The target is a ribbon-helix-helix protein of the CopG family, from Comamonadaceae. Its binding site is almost entirely helical and mixes hydrophobic side chains with polar and charged ones, many of them acidic.

Target sequence: MEEAIEYCKRMQHDWQYHTRQDLHLAWLDDADAEKKRDFFWGWLKSRDYLLTHGQSQFLSHEELLIFFDQTRFSATAKEVFGKEAKKTWSQKQRRENTKDKKQCNFVLSEKTVLKLEMLAHRHGLSRTEIIELLVESEAKHERYISERLERKALLTTPLE

Starting design, a 64-residue minibinder: GRPYPKRARLFVRGRLREFLARTKDPAVRARVRRALEVVESMDPDNPRVADYPFPLPLEIVAAA

The two are predicted to dock like this:
Amino acid sequence: MEEAIEYCKRMQHDWQYHTRQDLHLAWLDDADAEKKRDFFWGWLKSRDYLLTHGQSQFLSHEELLIFFDQTRFSATAKEVFGKEAKKTWSQKQRRENTKDKKQCNFVLSEKTVLKLEMLAHRHGLSRTEIIELLVESEAKHERYISERLERKALLTTPLE
Amino acid sequence: GRPYPKRARLFVRGRLREFLARTKDPAVRARVRRALEVVESMDPDNPRVADYPFPLPLEIVAAA
């Protein structure tokens, strides 16, 4: 009887120790948690860690944690899976965030850079947003470039 | 505090089943089995099970 009583007294401590290793999976339960769970399910499936599991997806973070409890993955496995899946997720998010965008590098005069920074600050936008807005507006309306080029051509074209 | 009541309940159930599997004394087995039955049958909406299930097995096993 004393052994059973001691066992029951220790269960809360054992639970706290058991859950400490869940920190490696905590990133799955913050921003975009539902998308992260879908991603992580696929990540595990692609590596055959779900071969004996009848579940079709993780419906909550709690279900994900129960999965790890029931399959008896070690603390080391949680760390490795958490870190490696996070790396893959981050790369995927970088690709999605730059979808339909290209990195472009320009050498601009210091005066132009200062004006770009001034416009960004004045309007509460990023430098990229200012560039995109101005280019879109000019592409649609042609208010400035055509006039500027005509003026330049008139001033530099020799008379015959 | 106590964010995973279903998970905690499953943990307690599993630990009691493990202890029961290695326990031979009939009186001890009876009390542990009763604790296990209570944990398995408790309404998830019961605050003692849903919020913090760990004191209940001790109370049942230790009862005079």

All structures and binding outcomes here are computed from models of the complex, and none is measured. Each trial makes several swaps in the incumbent, the best binder so far.

## Trial 1

Binder Y4 rests on target H61, E62 and L65, while binder R7 forms salt bridges with target D22 and D69. What is the expected effect of Y4->N/R7->V/R31->L/A62->W?

Predicted binding falls sharply. Asparagine hydrogen-bonds to target E62 but covers less surface, and valine touches target W15 and L65 without pairing with the acids. The lost salt bridges are a likely cause.

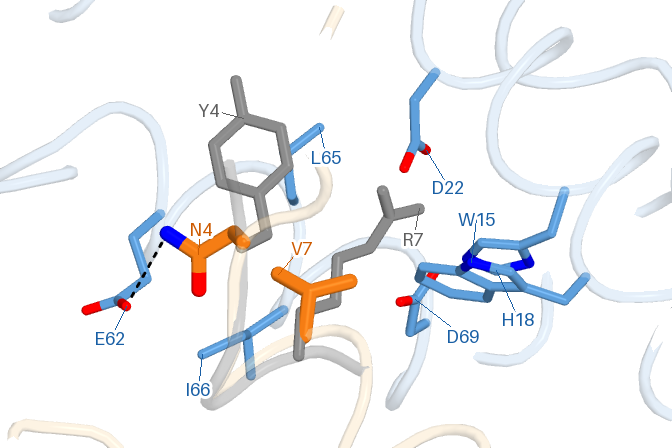
R7->V/Y4->N near target W15, D22, E62 and D69, with old side chains gray, new ones orange and target residues blue. In every panel, a dashed line is a polar contact in that particular model; the text follows the consensus of the predictions, so the two can differ.

## Trial 2

Binder R15 hydrogen-bonds to target Y7 and pairs with target D14; binder Y52 hydrogen-bonds to target Q12. Could P3->K/A8->L/R15->Q/Y52->R tighten the hold?

No, the modelled hold is looser. Glutamine keeps target Y7 but loses D14, and binder R52 makes no lasting contact. A new salt bridge from binder K3 to target D29 apparently cannot compensate.

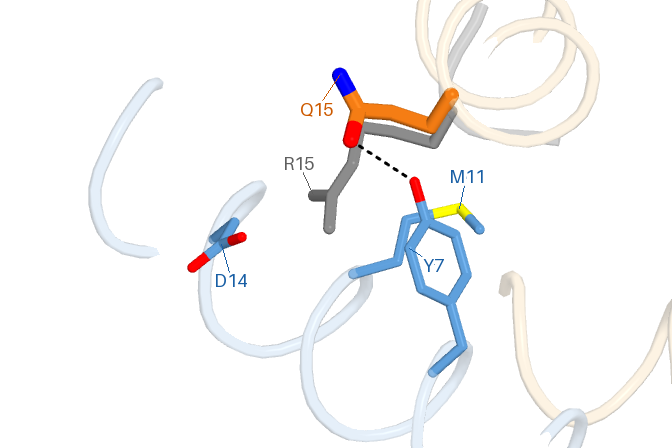
R15->Q beside target Y7, M11 and D14.

## Trial 3

Binder F11 lies against target D14, W15 and H18. Does F11->Y/V28->Y/Y52->K outperform the incumbent?

No, it is predicted to underperform badly. Binder Y11 touches target M11 and W15, leaving D14 and H18, and binder position 52 again loses target Q12. Either change could contribute.

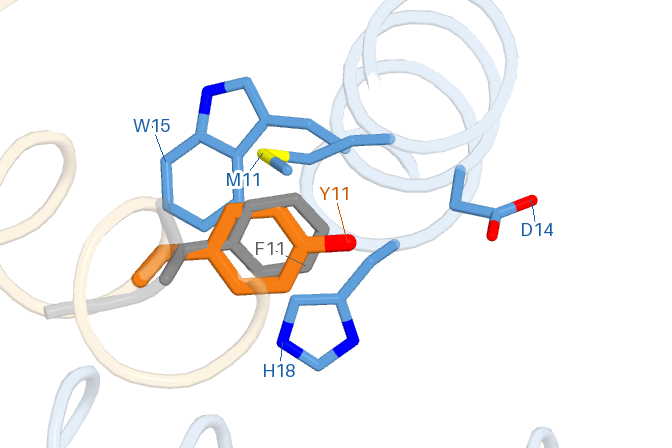
F11->Y among target M11, D14, W15 and H18.

## Trial 4

Binder L10 touches target I66, and binder R15 spans target Y7, M11 and D14. How should L10->H/R15->F/V28->I affect binding?

It is expected to diminish binding greatly. Histidine still meets target I66, but phenylalanine retains only target M11. A ring with no polar group cannot replace arginine's bonds, which probably matters here.

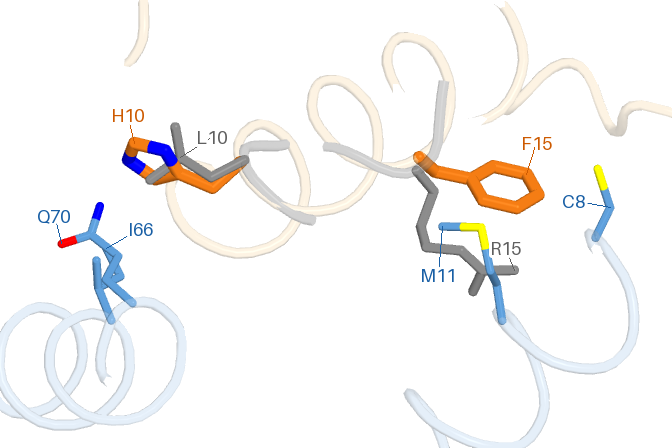
R15->F/L10->H near target C8, M11, I66 and Q70, with the old binder laid onto the new pose.

## Trial 5

Binder K6 contacts target E62 and I66, and binder F19 covers target E3, A4 and Y7. Could K6->R/F19->Y/V38->A/D51->S give a firmer grip?

Yes, the predicted grip is firmer, and all four swaps carry forward. Tyrosine keeps the ring's contacts and adds a hydrogen bond to the backbone of target A4. Arginine preserves the lysine's contacts, and the other two positions stay off the interface. The added bond is a plausible reason, though it is not tested alone.

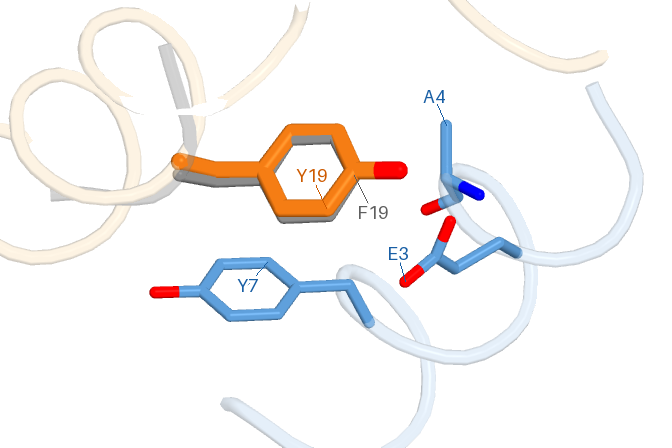
F19->Y against target E3, A4 and Y7.

## Trial 6

Binder L10 meets target I66, and binder R31 meets target M1. Is L10->A/E18->D/R31->H better than the incumbent?

No, its computed binding is weaker. Histidine keeps target M1 and aspartate pairs with target R72, but alanine seems too short to reach target I66.

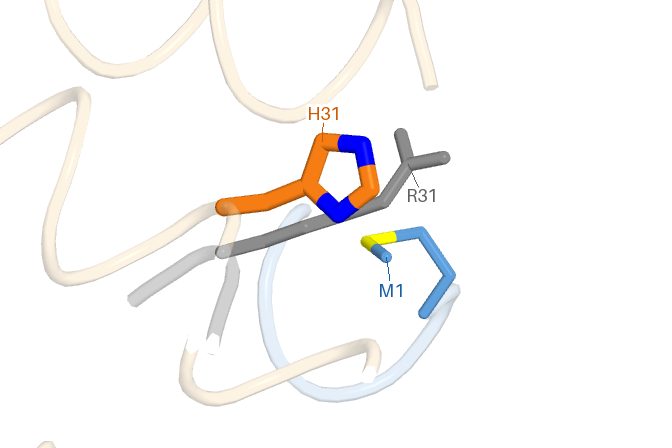
R31->H beside target M1.

## Trial 7

Binder R6 and R7 contact target E62 and I66, while binder R15 and L16 share target M11. What should R6->H/R7->S/R15->V/L16->K do to binding?

A large loss is predicted. The binder sits differently, with valine grazing target A4 and the other new residues out of lasting contact. Removing three arginines probably unseats the binder's first helix.

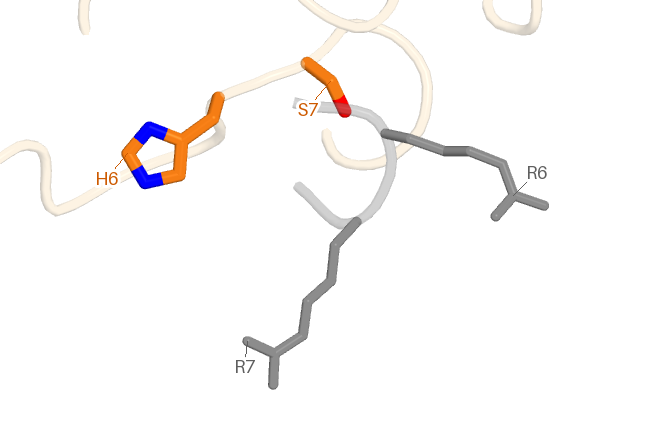
R7->S/R6->H, with the old binder laid onto the new pose and no target residue close enough to draw.

## Trial 8

Binder F54, in a loop, rests on target M11, Q12 and W15. Might S41->A/V49->Q/F54->I strengthen the hold?

Yes, the modelled hold is tighter, making this the incumbent. Isoleucine keeps target Q12 and W15, binder F11 gains target M11, and binder L58 regains target I5. The smaller side chain may let its neighbours settle, although the other swaps could help from outside the interface.

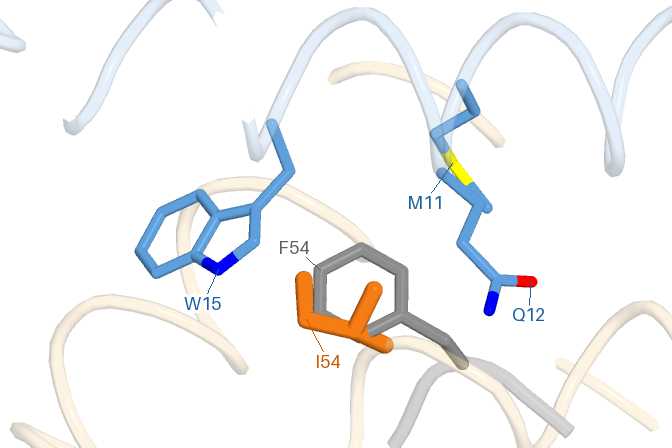
F54->I beside target M11, Q12 and W15.

## Trial 9

Binder F11 and L16 share target M11, binder Y19 bonds to target A4, and binder L58 covers target I5, C8 and K9. Does F11->M/L16->A/Y19->M/L58->Q beat the incumbent?

No, it is predicted to fall far short. The binder cannot be placed reliably, so its new contacts are unknown. Giving up so much aromatic and hydrophobic packing is the likely problem.

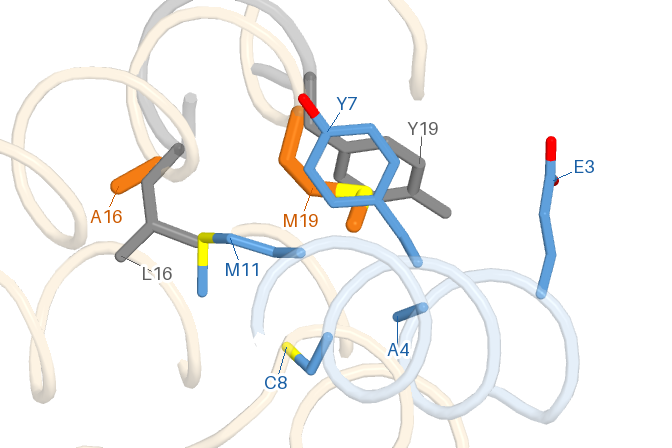
Y19->M/L16->A near target A4, Y7 and M11, with the variant laid onto the earlier pose.

## Trial 10

Binder A8 and I54 both touch target W15. What effect is expected from A8->L/T23->V/I54->F?

Binding is expected to weaken. Leucine keeps target W15, while the restored phenylalanine takes target M11 back from binder F11. This hints that isoleucine fits better, though the bulkier leucine may share the blame.

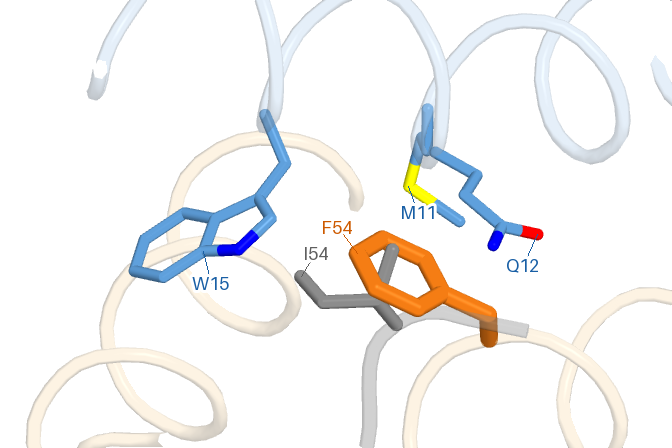
I54->F against target M11, Q12 and W15.

## Trial 11

Binder R17 and E37 have no lasting target contact, whereas binder I54 touches target Q12 and W15. Could R17->E/E37->A/I54->F hold on more tightly?

No, the predicted hold loosens. Binder F54 again reaches target M11 as binder F11 loses it. The repetition strengthens the case for isoleucine, but the charge changes could also act indirectly.

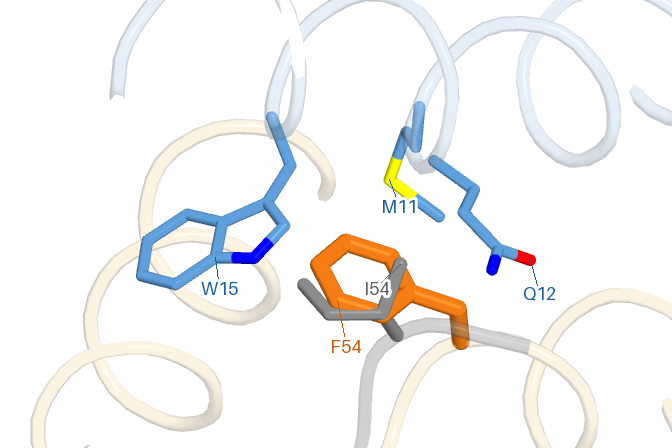
I54->F with target M11, Q12 and W15.

## Trial 12

Binder R7 pairs with target D22 and D69, while binder L16 and P57 touch target M11. Does R7->D/L16->M/P57->F surpass the incumbent?

No, its computed binding is far weaker. Methionine and phenylalanine both reach target C8, but aspartate only brushes target W15, and binder Y4 leaves its usual patch. The target's acids probably repel the new negative charge.

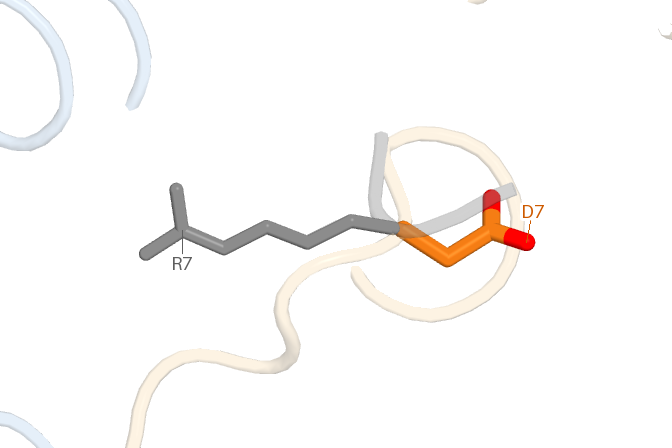
R7->D, with the old binder overlaid on the new pose and no target residue within drawing distance.

## Trial 13

Binder V32 grazes target A4, binder I54 meets target Q12 and W15, and binder V61 covers target A4, I5 and C8. How is R31->L/V32->F/I54->Q/V61->I expected to change binding?

Predicted binding drops steeply. Phenylalanine spreads over target A4, Y7 and C8, isoleucine keeps only target C8, and glutamine hardly engages. Crowding near target A4 and lost hydrophobic contact at binder position 54 may both count.

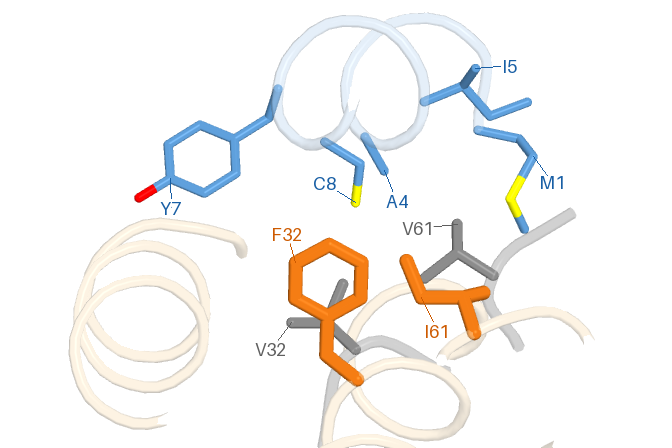
V61->I/V32->F near target A4, I5, Y7 and C8.

## Trial 14

Binder R7 and F11 both lean on target W15, and binder L16 on target M11. Could R7->A/F11->M/L16->Q improve the grip?

No, the modelled grip is much looser, and no dependable placement emerges. Losing the arginine's salt bridges together with nearby hydrophobic packing probably leaves too little to position the binder.

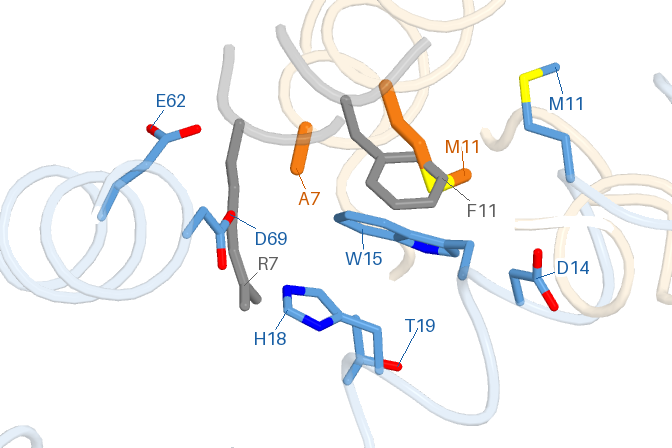
R7->A/F11->M near target M11, W15, E62 and D69, with the variant laid onto the earlier pose.

## Trial 15

Binder R15 pairs with target D14, binder Y19 bonds to target A4, and binder P55 skims target Q12. Does R15->Y/Y19->L/P55->D outperform the incumbent?

No, predicted performance is on par, so the incumbent stays. Binder Y15 hydrogen-bonds to target D14 while lying against target Y7 and M11, suggesting that a neutral donor can stand in for arginine. Leucine loses the bond to target A4, perhaps offset by aspartate's new hydrogen bond to target Q12.

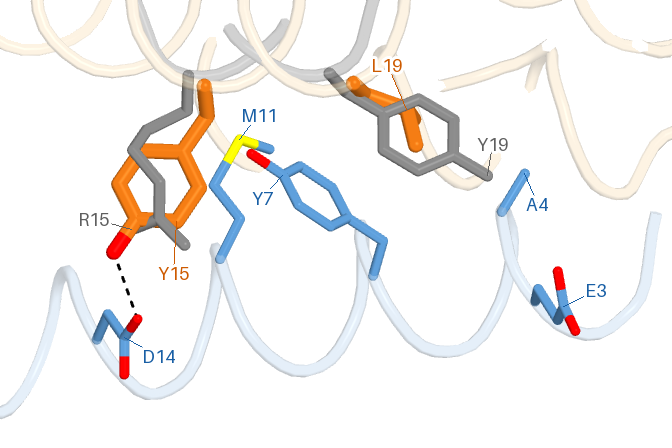
R15->Y/Y19->L along target E3, A4, Y7, M11 and D14.

## Trial 16

Besides its salt bridges, binder R7 lies against target W15, L65 and I66. What is the likely effect of R7->L/V28->G/P57->F?

It is expected to diminish binding. Leucine keeps those hydrophobic contacts but forms no salt bridges, suggesting that packing does only part of arginine's job. Binder position 57 also loses target M11, and binder Y19 loses its hydrogen bond.

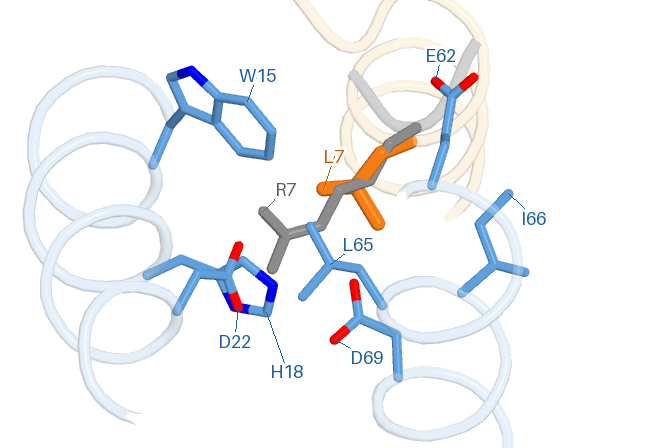
R7->L among target W15, D22, L65, I66 and D69.

## Trial 17

Binder V12 touches target M11, and binder I54 touches target Q12 and W15. Might V12->W/R31->I/Y52->L/I54->F give a tighter hold?

No, the computed hold is far looser. Tryptophan reaches target M11 and Q12, while binder L52 and F54 make no lasting contact. The large ring may displace that loop.

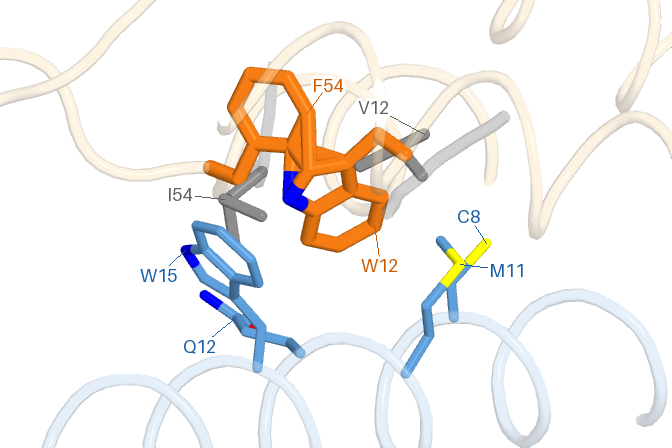
V12->W/I54->F near target C8, M11, Q12 and W15.

## Trial 18

Binder R15 bonds to both Y7 and D14 of the target. Is R15->E/E37->A/I54->F an advance on the incumbent?

No, it is predicted to underperform. Glutamate keeps the hydrogen bonds to target Y7 but puts a negative charge beside target D14. Repulsion is plausible, although the other two swaps also appear in trial 11's loss.

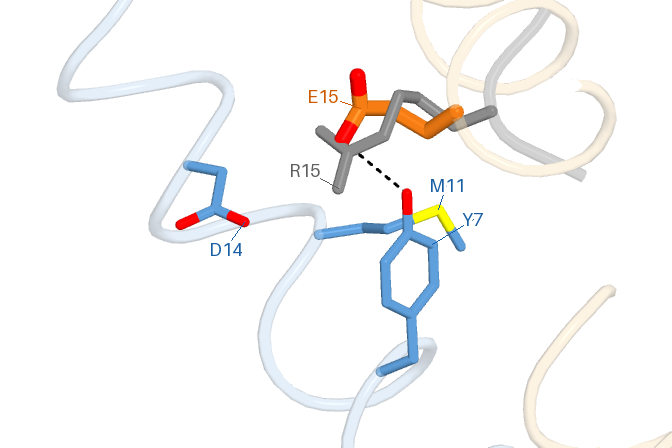
R15->E beside target Y7, M11 and D14.

## Trial 19

Binder R15 engages target Y7, M11 and D14, while binder E18 and Y52 only graze the target. What should be expected of R15->M/E18->Y/Y52->F?

Much weaker binding is expected. The binder shifts, with methionine touching only target M11 and the new tyrosine resting on target Y7. Packing apparently cannot replace the arginine's polar bonds.

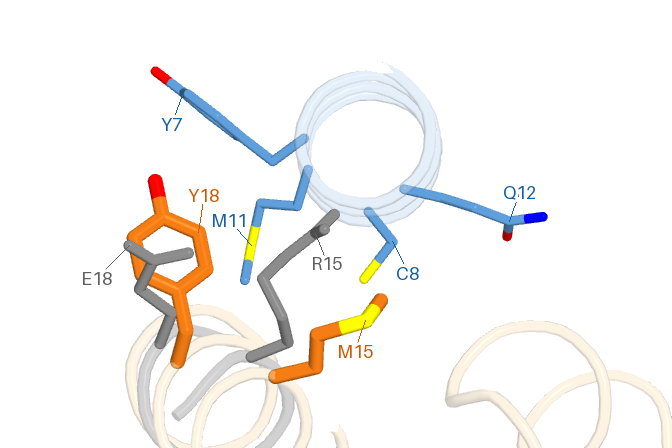
R15->M/E18->Y near target Y7, C8, M11 and Q12, with the old binder laid onto the new pose.

## What this target wants

The best design comes from trial 8. It carries K6->R/F19->Y/V38->A/S41->A/V49->Q/D51->S/F54->I and is predicted to bind far better than the start.

Final sequence: GRPYPRRARLFVRGRLREYLARTKDPAVRARVRRALEAVEAMDPDNPRQASYPIPLPLEIVAAA

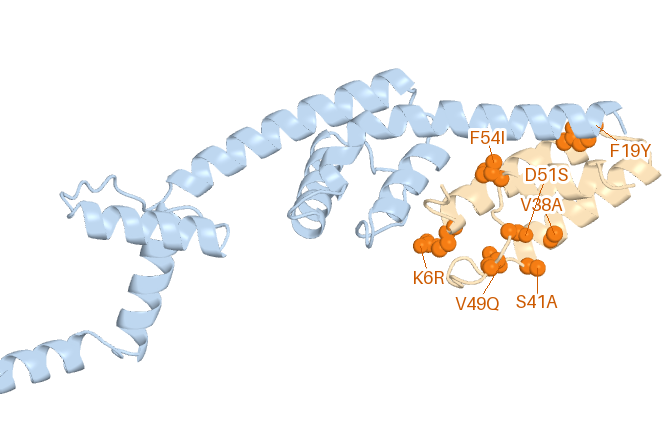
The final complex, with the target pale blue, the binder pale orange and side chains that differ from the start as orange spheres.

The predictions favor a binder whose first helix combines hydrophobic packing with partners for the target's acids. Arginine suits binder position 7, where it lies against target W15, L65 and I66 and pairs with target D22 and D69. Binder position 15 does best with a side chain that bonds to target D14 while covering target Y7 and M11: arginine, or possibly tyrosine. Tyrosine at binder position 19 offers both a ring and a hydrogen bond to the backbone of target A4.

Around these, the favored designs keep binder Y4 on target L65, binder L10 on target I66, and binder F11, V12 and L16 around target M11. Isoleucine appears preferable to phenylalanine at binder position 54, against target Q12 and W15. In the binder's third helix, L58 and V61 cover the patch around target I5 and C8.

The predictions disfavor acidic or purely hydrophobic side chains at binder positions 7 and 15, large rings at 12 and 32, and stripping several packing residues at once. Because every trial combines swaps, these preferences are inferences, best supported where different trials agree.